Interviewer: The target is MazF, an mRNA-cleaving enzyme from Bacillota. Where does the nanobody sit on it?

Target: MCKREKLINEIDRLSQEKYDGYESDKPLKMLEWYIKKFNLLNDAIKKKNQQIYRGEIYWCDLGENVGCEEVKLRPCVIIQNQKGNENAPTTIVAPITNTEINLPVAVPINRVEDSTITGTIDLGQIRVVSKGRLKGHIGNLKTGERKAVDRAILNSLGLYKYYKDNKDKSEKIRNLSNKVSNLTKLLNEITETLGVTDNSEILNVIKDLKD

Starting nanobody: EVQLVESGGGVVQPGGSLRLSCAASGFIFSDELMYWYRQAAGIERELIASIILEANAEYVKSVKGRFTISRDNSENTMYLQMNSLRAEDTGLYYCAKRVDPNPLTREERRRGIYYWGQGTLVTVSS

Structure prediction before any mutation:
């Protein structure tokens, strides 16, 4: 039996098996998706240099997948850094779903401007996709939503602690800089009032006044 | 080059129905995200529906359940079936397509640039 016949027989056998936790037609849907994937090979070649930007939203053909992975044609947010987007035939996306997700890795969004798309961005479902899977350009995340996505990515990857530590240190530095600025202003007022140009002279002038 | 031509507008009584058509040319229609917008007098154009592929349609709340967007890729034509029409549905109806984002600057992509048809007038009046 040749390799092709062995594969056909195995596919037929697997398509008829029962898979607990899935709909009865899941194996057929997976086979239909494999047919579509052959067509996407051409799209991947055509779109390998497509210009895309972080924070843009596209319809993305996620296809059929395993377990609880997101499936189907869905709106997705581009989350890959811009250097990666410019230089790779792939990108990194997170799907938008209508399912309510009450977790730190989820970001609810309002209607995307000039579109009908609304829902929740699931940063728990981050994945690499070929640019060939990207279909229609929908729009862009708003600034506040982008910040929420950044935090959700950090939570999803176990990195939020480092971001928070850096943010706390930056706030402390800003507060100290403000204090230094205020003290410098006060010193300048003192030197001008005393008629001196050097801070070291302040004490001398004060000493002369006490005597 | 890209052309979008709407038709099917007219005068109809409240509760009536109309079917609008958008004939498309100058691009590969089957993969494109297509839109319907409308414009009432004195108001900016508003999005009402969009469709990508034959089964993935989205609607704004004001028309959901009453309007149905569809497409026929063999005829390069998009449709809007409007049922249970109301006076507030009166306006000029446009089909639209986003300009290909690849040549656009990042700022232009954020604003969204569209090709528009010339519009077809729908009047809902008793």
């Amino acid at each position: 039996m040749c390799k092709r016949e062995k594969l056909i027989n195995e596919i037929d056998r697997l398509s008829q098996e029962k898979y607990d936790g899935y709909e009865s037609d899941k194996p057929l849907k997976m086979l239909e998706w494999y047919i579509k994937k052959f067509n996407l090979l051409n799209d991947a070649i055509k779109k390998k240099n497509q210009q895309i930007y972080r924070g843009e939203i596209y319809w993305c053909d996620l296809g059929e997948n395993v377990g609880c992975e997101e499936v189907k044609l869905r709106p997705c947010v581009i989350i890959q850094n811009q250097k990666g987007n410019e230089n790779a035939p792939t990108t990194i996306v997170a799907p938008i779903t209508n399912t309510e997700i009450n977790l730190p890795v989820a970001v609810p969004i309002n209607r995307v401007e000039d579109s009908t798309i609304t829902g929740t961005i699931d940063l728990g479902q981050i994945r690499v996709v070929s640019k060939g899977r990207l279909k229609g350009h929908i729009g862009n995340l708003k600034t506040g939503e982008r910040k929420a996505v950044d935090r959700a990515i950090l939570n999803s990857l176990g990195l939020y602690k480092y971001y928070k530590d850096n943010k706390d240190k930056s706030e402390k530095i800003r507060n100290l800089s403000n204090k230094v600025s205020n003290l410098t202003k006060l010193l300048n007022e003192i030197t001008e009032t005393l008629g001196v140009t050097d801070n070291s002279e302040i004490l001398n002038v004060i000493k002369d006044l006490k005597d | 080059e890209v052309q979008l031509v709407e038709s099917g507008g007219g005068v109809v009584q409240p509760g009536g129905s109309l079917r609008l058509s958008c004939a498309a040319s100058g691009f590969i229609f089957s993969d494109e995200l297509m839109y319907w917008y409308r414009q009432a007098a004195g108001i900016e154009r508003e999005l009402i529906a969009s469709i990508i592929l034959e089964a993935n349609a989205e609607y704004v709340k004001s028309v959901k359940g009453r309007f149905t967007i569809s497409r026929d890729n063999s005829e390069n034509t998009m449709y809007l079936q409007m049922n249970s029409l109301r006076a507030e549905d009166t306006g000029l109806y446009y089909c639209a397509k986003r300009v290909d984002p690849n040549p656009l600057t990042r700022e232009e992509r954020r604003r969204g640039i569209y090709y528009w048809g010339q519009g077809t007038l729908v009047t809902v009046s008793s």

Designer: On strands carrying target W59, L73 and K135 to I138, and loops around Q51 and T116. Numbering is sequential along each chain, not by an antibody scheme. All structures and outcomes here are predictions, with no binding measured.

Interviewer: What does Y35N/N56V do to the binder?

Designer: It ranks worse than the start, our incumbent. Binder Y35 grazes target D114 and H137, while binder N56 rests on target L73. The variant has no reliable pose, and neither replacement can be singled out.

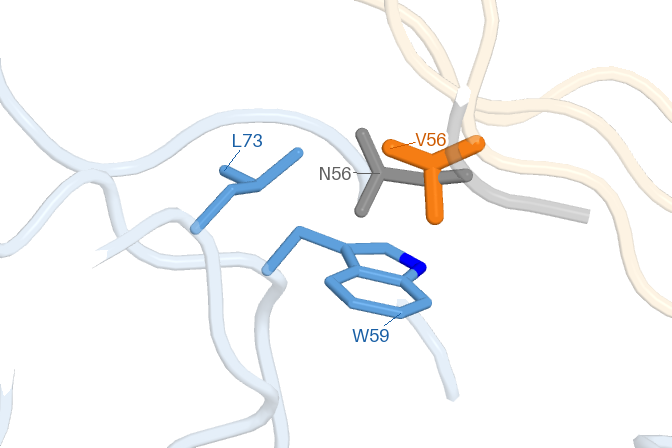
N56V near target W59 and L73, with the old side chain gray, the new orange and target residues blue. Dashes in these pictures mark polar contacts in a single prediction; only those that persist from model to model count as bonds in the text.

Interviewer: And I52Y/R98T?

Designer: That is computed to be unfavorable. Binder I52 lies against target W59, L73 and K135, and binder R98 hydrogen-bonds to the target's I138 backbone. Tyrosine may be too bulky or threonine too short, but their placement is uncertain.

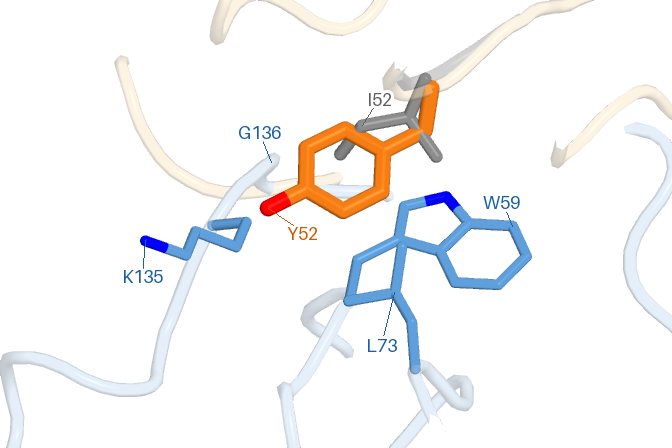
I52Y laid onto the earlier pose, with target W59, L73 and K135.

Interviewer: What about R98K alone?

Designer: It ranks worse. Lysine keeps the charge with less reach, but without a dependable pose I cannot tell whether the bond to target I138 survives in this background.

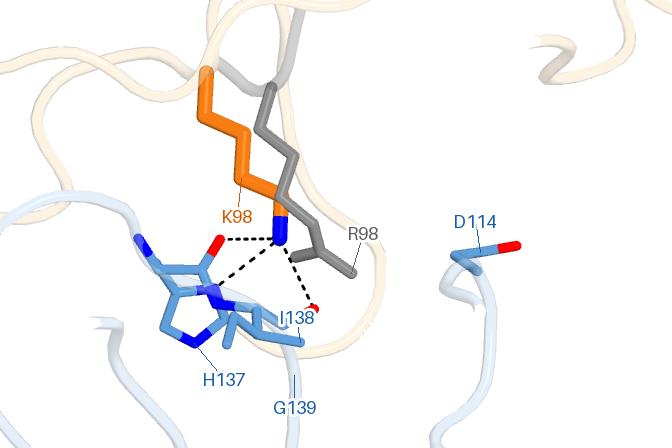
R98K beside target H137 and I138.

Interviewer: How does I52M/R109K rank?

Designer: Worse, with no clear pose. Binder R109, in CDR3, forms a salt bridge with target E56, leans on Y53, and hydrogen-bonds to Y58 and the Q51 backbone. Lysine probably cannot reproduce that network, though the flexible methionine could also contribute.

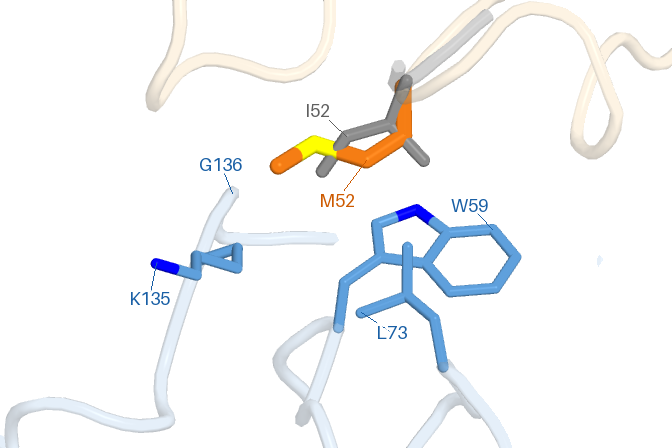
I52M near target W59, L73 and K135.

Interviewer: And Y59N/R111N?

Designer: The pair is computed to be unfavorable. Binder Y59 only brushes target T116, as binder R111 does target D114. Such marginal contacts do not explain the result, and the new pose is uncertain.

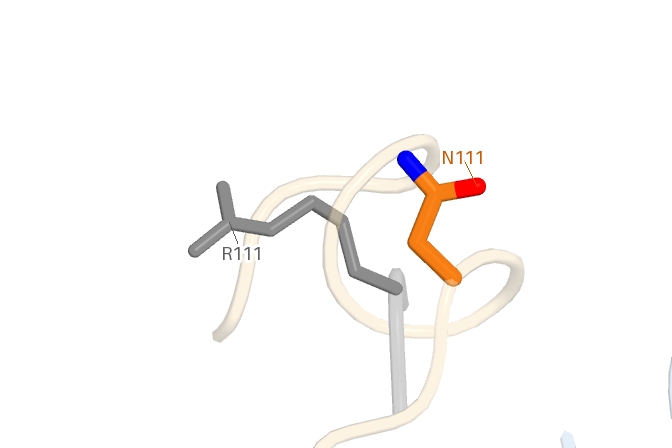
R111N laid onto the earlier pose, with no target residue close enough to draw.

Interviewer: What happens with L33Q?

Designer: It ranks worse, with no trustworthy placement. Binder L33, in CDR1, nestles against target W59, G136 and I138. A polar amide probably suits that greasy patch poorly.

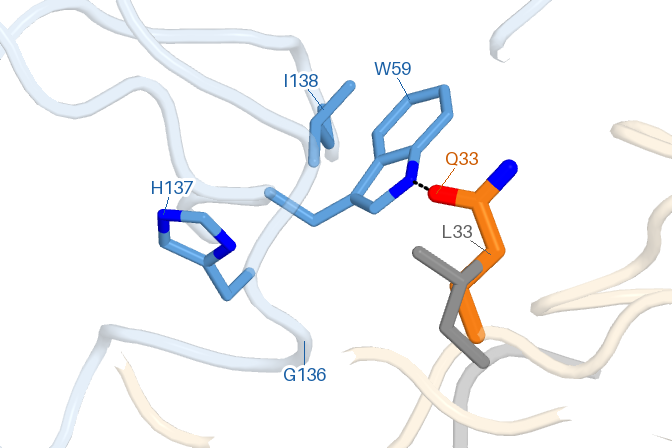
L33Q against target W59, G136 and I138.

Interviewer: And N102S?

Designer: This design ranks better and becomes the incumbent. Binder N102 touches target Q50 and hydrogen-bonds to the Q51 backbone, whereas serine holds no lasting contact. Elsewhere, binder Y114 gains packing and a backbone hydrogen bond with target D114, so the benefit may come from CDR3 settling differently.

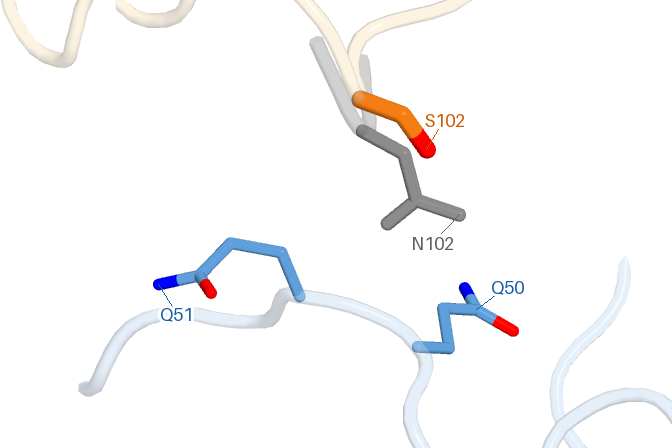
N102S beside target Q50 and Q51.

Interviewer: What does L33I/N56R do?

Designer: It is computed to be unfavorable. Isoleucine keeps target W59 and I138 and adds G136, while binder position 56 trades target L73 for W59. Binder R98 gains a hydrogen bond to target H137, but binder L47, I52 and E58 lose contact with target T116, K135 and W59, respectively. Those losses may outweigh the gains.

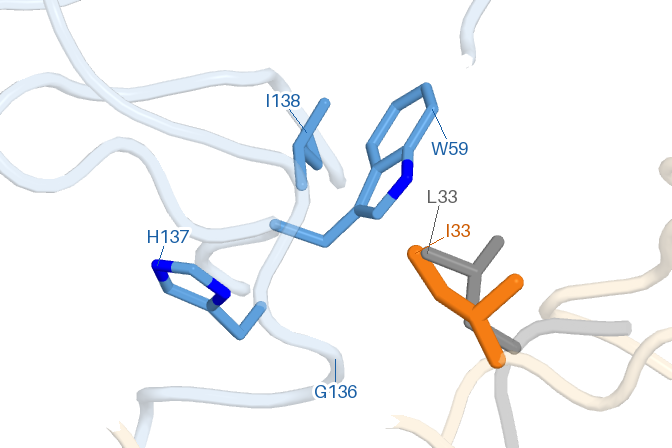
L33I against target W59, G136 and I138.

Interviewer: How about R98K/P103G?

Designer: It ranks better, and both replacements carry forward. The incumbent's R98 only skims target H137 and I138, whereas lysine hydrogen-bonds to H137 and the I138 backbone. Glycine lightly touches target Q51, where proline had no stable contact. Since R98K alone ranks worse in the starting design, lysine may depend on a loop altered by glycine or by binder S102.

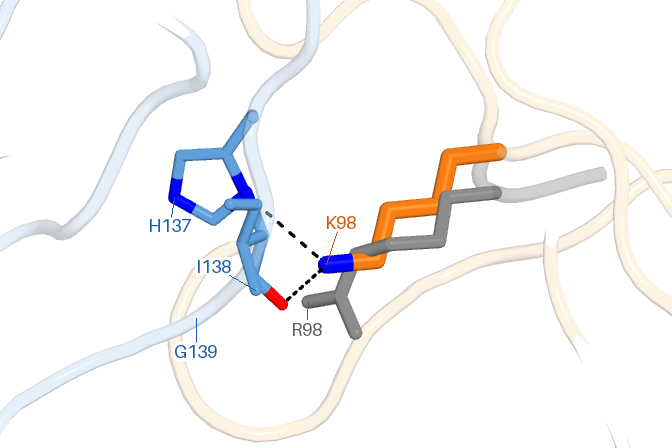
R98K beside target H137, I138 and G139.

Interviewer: And R106W/R109H?

Designer: That ranks far worse, leaving no credible pose. Both binder arginines rest on target Y53. Tryptophan removes a positive charge near target R146, but any relief may be outweighed by histidine failing to reach target E56 and Y58.

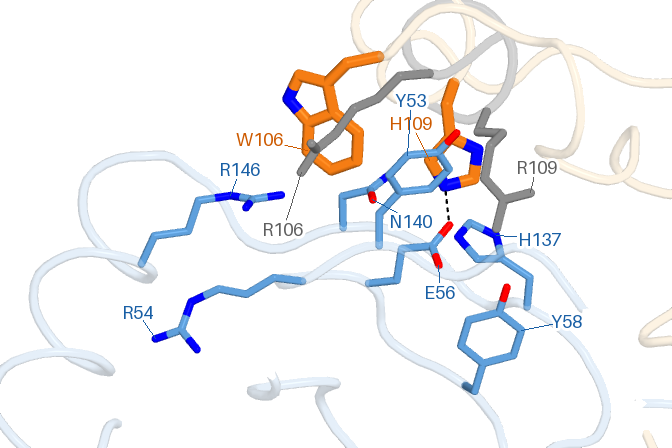
R106W/R109H among target Y53, E56, Y58 and R146.

Interviewer: What about R109L by itself?

Designer: It is computed to be strongly unfavorable, and the pose is unresolved. Leucine's side chain can form neither the salt bridge to target E56 nor the hydrogen bonds to Q51 and Y58, which suggests that this arginine is an anchor.

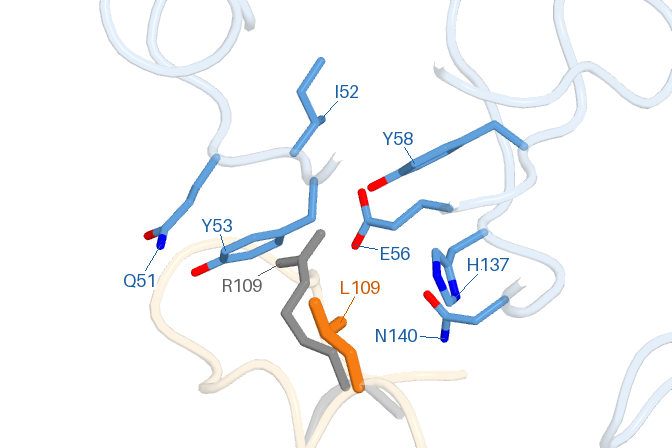
R109L among target Q51, Y53, E56 and Y58.

Interviewer: Where does K98H rank?

Designer: Far worse than the incumbent, with no reliable placement. Histidine is shorter, stiffer and mostly neutral, so it probably cannot match lysine's bonds to target H137 and I138.

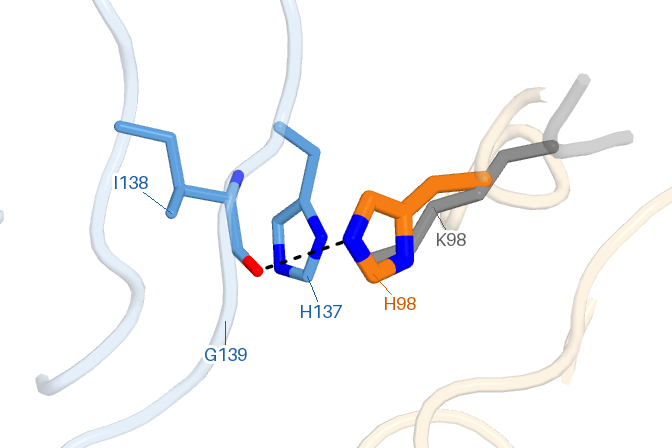
K98H beside target H137 and I138.

Interviewer: And I52E/R110Q?

Designer: The pair is computed to be highly unfavorable, and its pose is uncertain. Binder I52 sits on target W59, while binder R110 hardly reaches target N140. A carboxylate against tryptophan is the likelier problem, though this design does not isolate it.

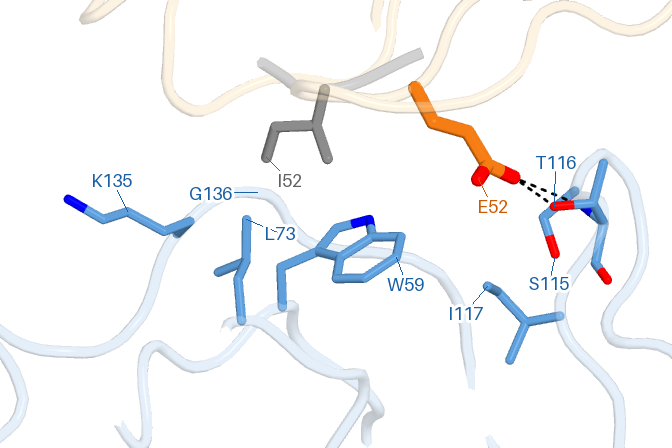
I52E near target W59, L73 and K135.

Interviewer: What does E58T/S102N do?

Designer: It is computed to be favorable and becomes the incumbent. Threonine keeps glutamate's packing against target W59 and T116, gives up I117, and adds a hydrogen bond to T116. The restored asparagine bonds to the backbone of target Q51, a residue serine only grazed. Binder K98 also gains a bond to the target's H137 backbone, while binder L47 leaves target S115. The added hydrogen bonds may explain the gain, which belongs to the pair.

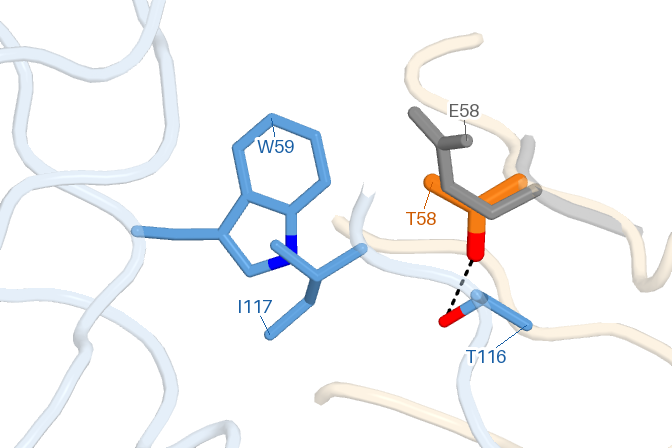
E58T beside target W59, T116 and I117.

Interviewer: And G103L?

Designer: It ranks about the same, so the incumbent stays. Glycine's backbone hydrogen-bonds to target Q51, while leucine makes no persistent contact. Binder R110 is also no longer near the like-charged target R146, which may offset that loss.

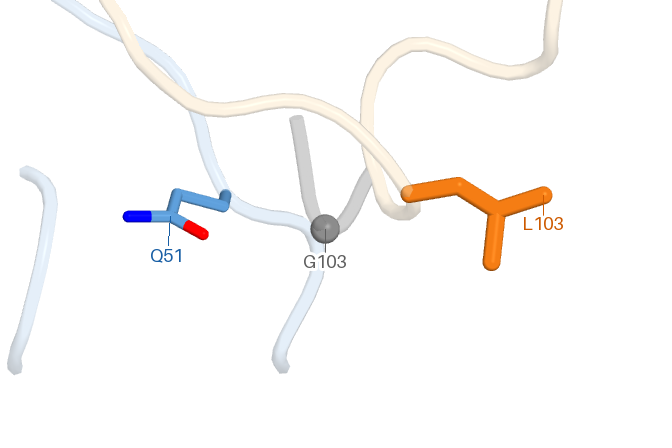
G103L beside target Q51.

Interviewer: How does P101Y fare?

Designer: It ranks far worse. Both side chains lie against target H137, so the contacts do not explain it. Proline's rigidity may help shape CDR3.

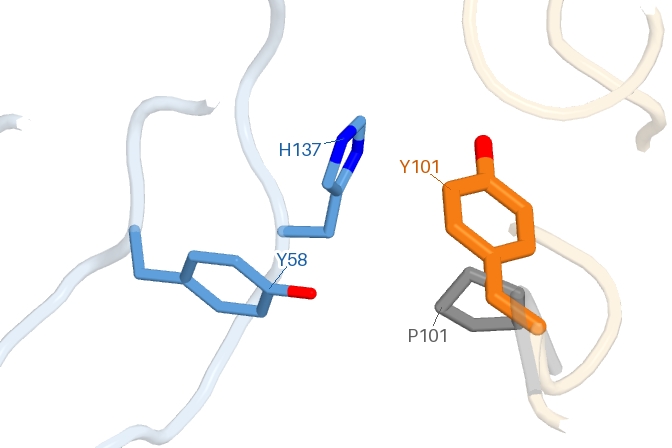
P101Y near target Y58 and H137.

Interviewer: What about L53K/T58H?

Designer: It is computed to be roughly neutral and is not kept. Lysine retains leucine's contact with target L73 but approaches the like-charged target K36. Histidine keeps target W59 and T116, adds P75, and hydrogen-bonds to the T116 backbone. Binder I52 loses target K135, so gains and losses may cancel.

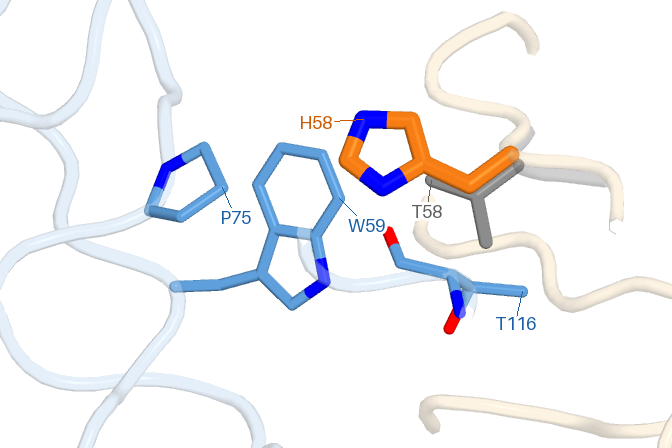
T58H among target W59, P75 and T116.

Interviewer: And I52W/T58S?

Designer: This design ranks far worse. Tryptophan keeps target W59 and K135 and adds L73, but serine loses threonine's contact with target W59 and its hydrogen bond to T116. Binder L33 comes off target W59 and G136, and binder K98 loses its bond to the target's H137 backbone. The large ring may displace its neighbors, or threonine's methyl may be missed.

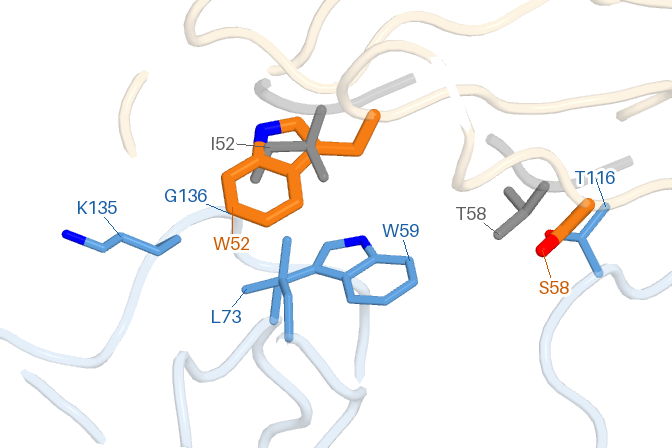
I52W/T58S among target W59, L73, T116 and K135.

Interviewer: Which design is best overall?

Designer: The one carrying E58T/R98K/P103G. It ranks far better than the start, with a moderately confident predicted interface.

Its sequence: EVQLVESGGGVVQPGGSLRLSCAASGFIFSDELMYWYRQAAGIERELIASIILEANATYVKSVKGRFTISRDNSENTMYLQMNSLRAEDTGLYYCAKKVDPNGLTREERRRGIYYWGQGTLVTVSS

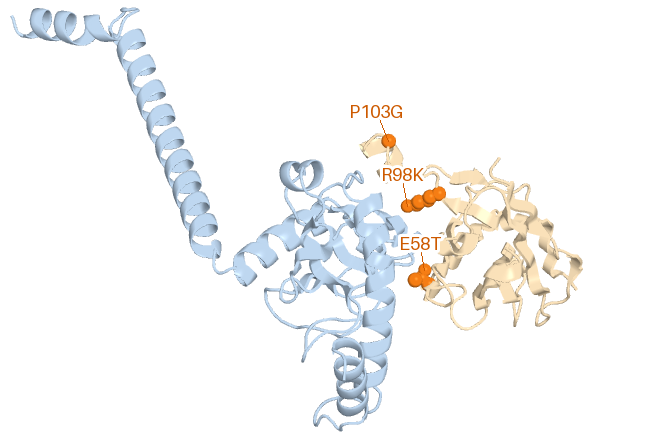
The final complex, with the target pale blue, the binder pale orange and side chains differing from the start as orange spheres.

Interviewer: What does this target want from a binder?

Designer: Around target W59, the predictions favor medium-sized hydrophobic side chains, as in binder L33 and I52. Beside them, binder position 58 suits a residue that both packs and hydrogen-bonds to target T116, such as threonine.

In CDR3, they favor binder R109 for its network with target Q51, Y53, E56 and Y58, and binder K98, in a loop carrying G103, for reaching target H137 and I138. Proline is preferred at binder position 101, while 53, 102 and 103 look more tolerant.

They disfavor a polar residue at binder position 33, histidine at 98, tyrosine at 101 and loss of arginine at 109. Charge or bulk at binder position 52 also looks risky, though that evidence comes only from paired replacements.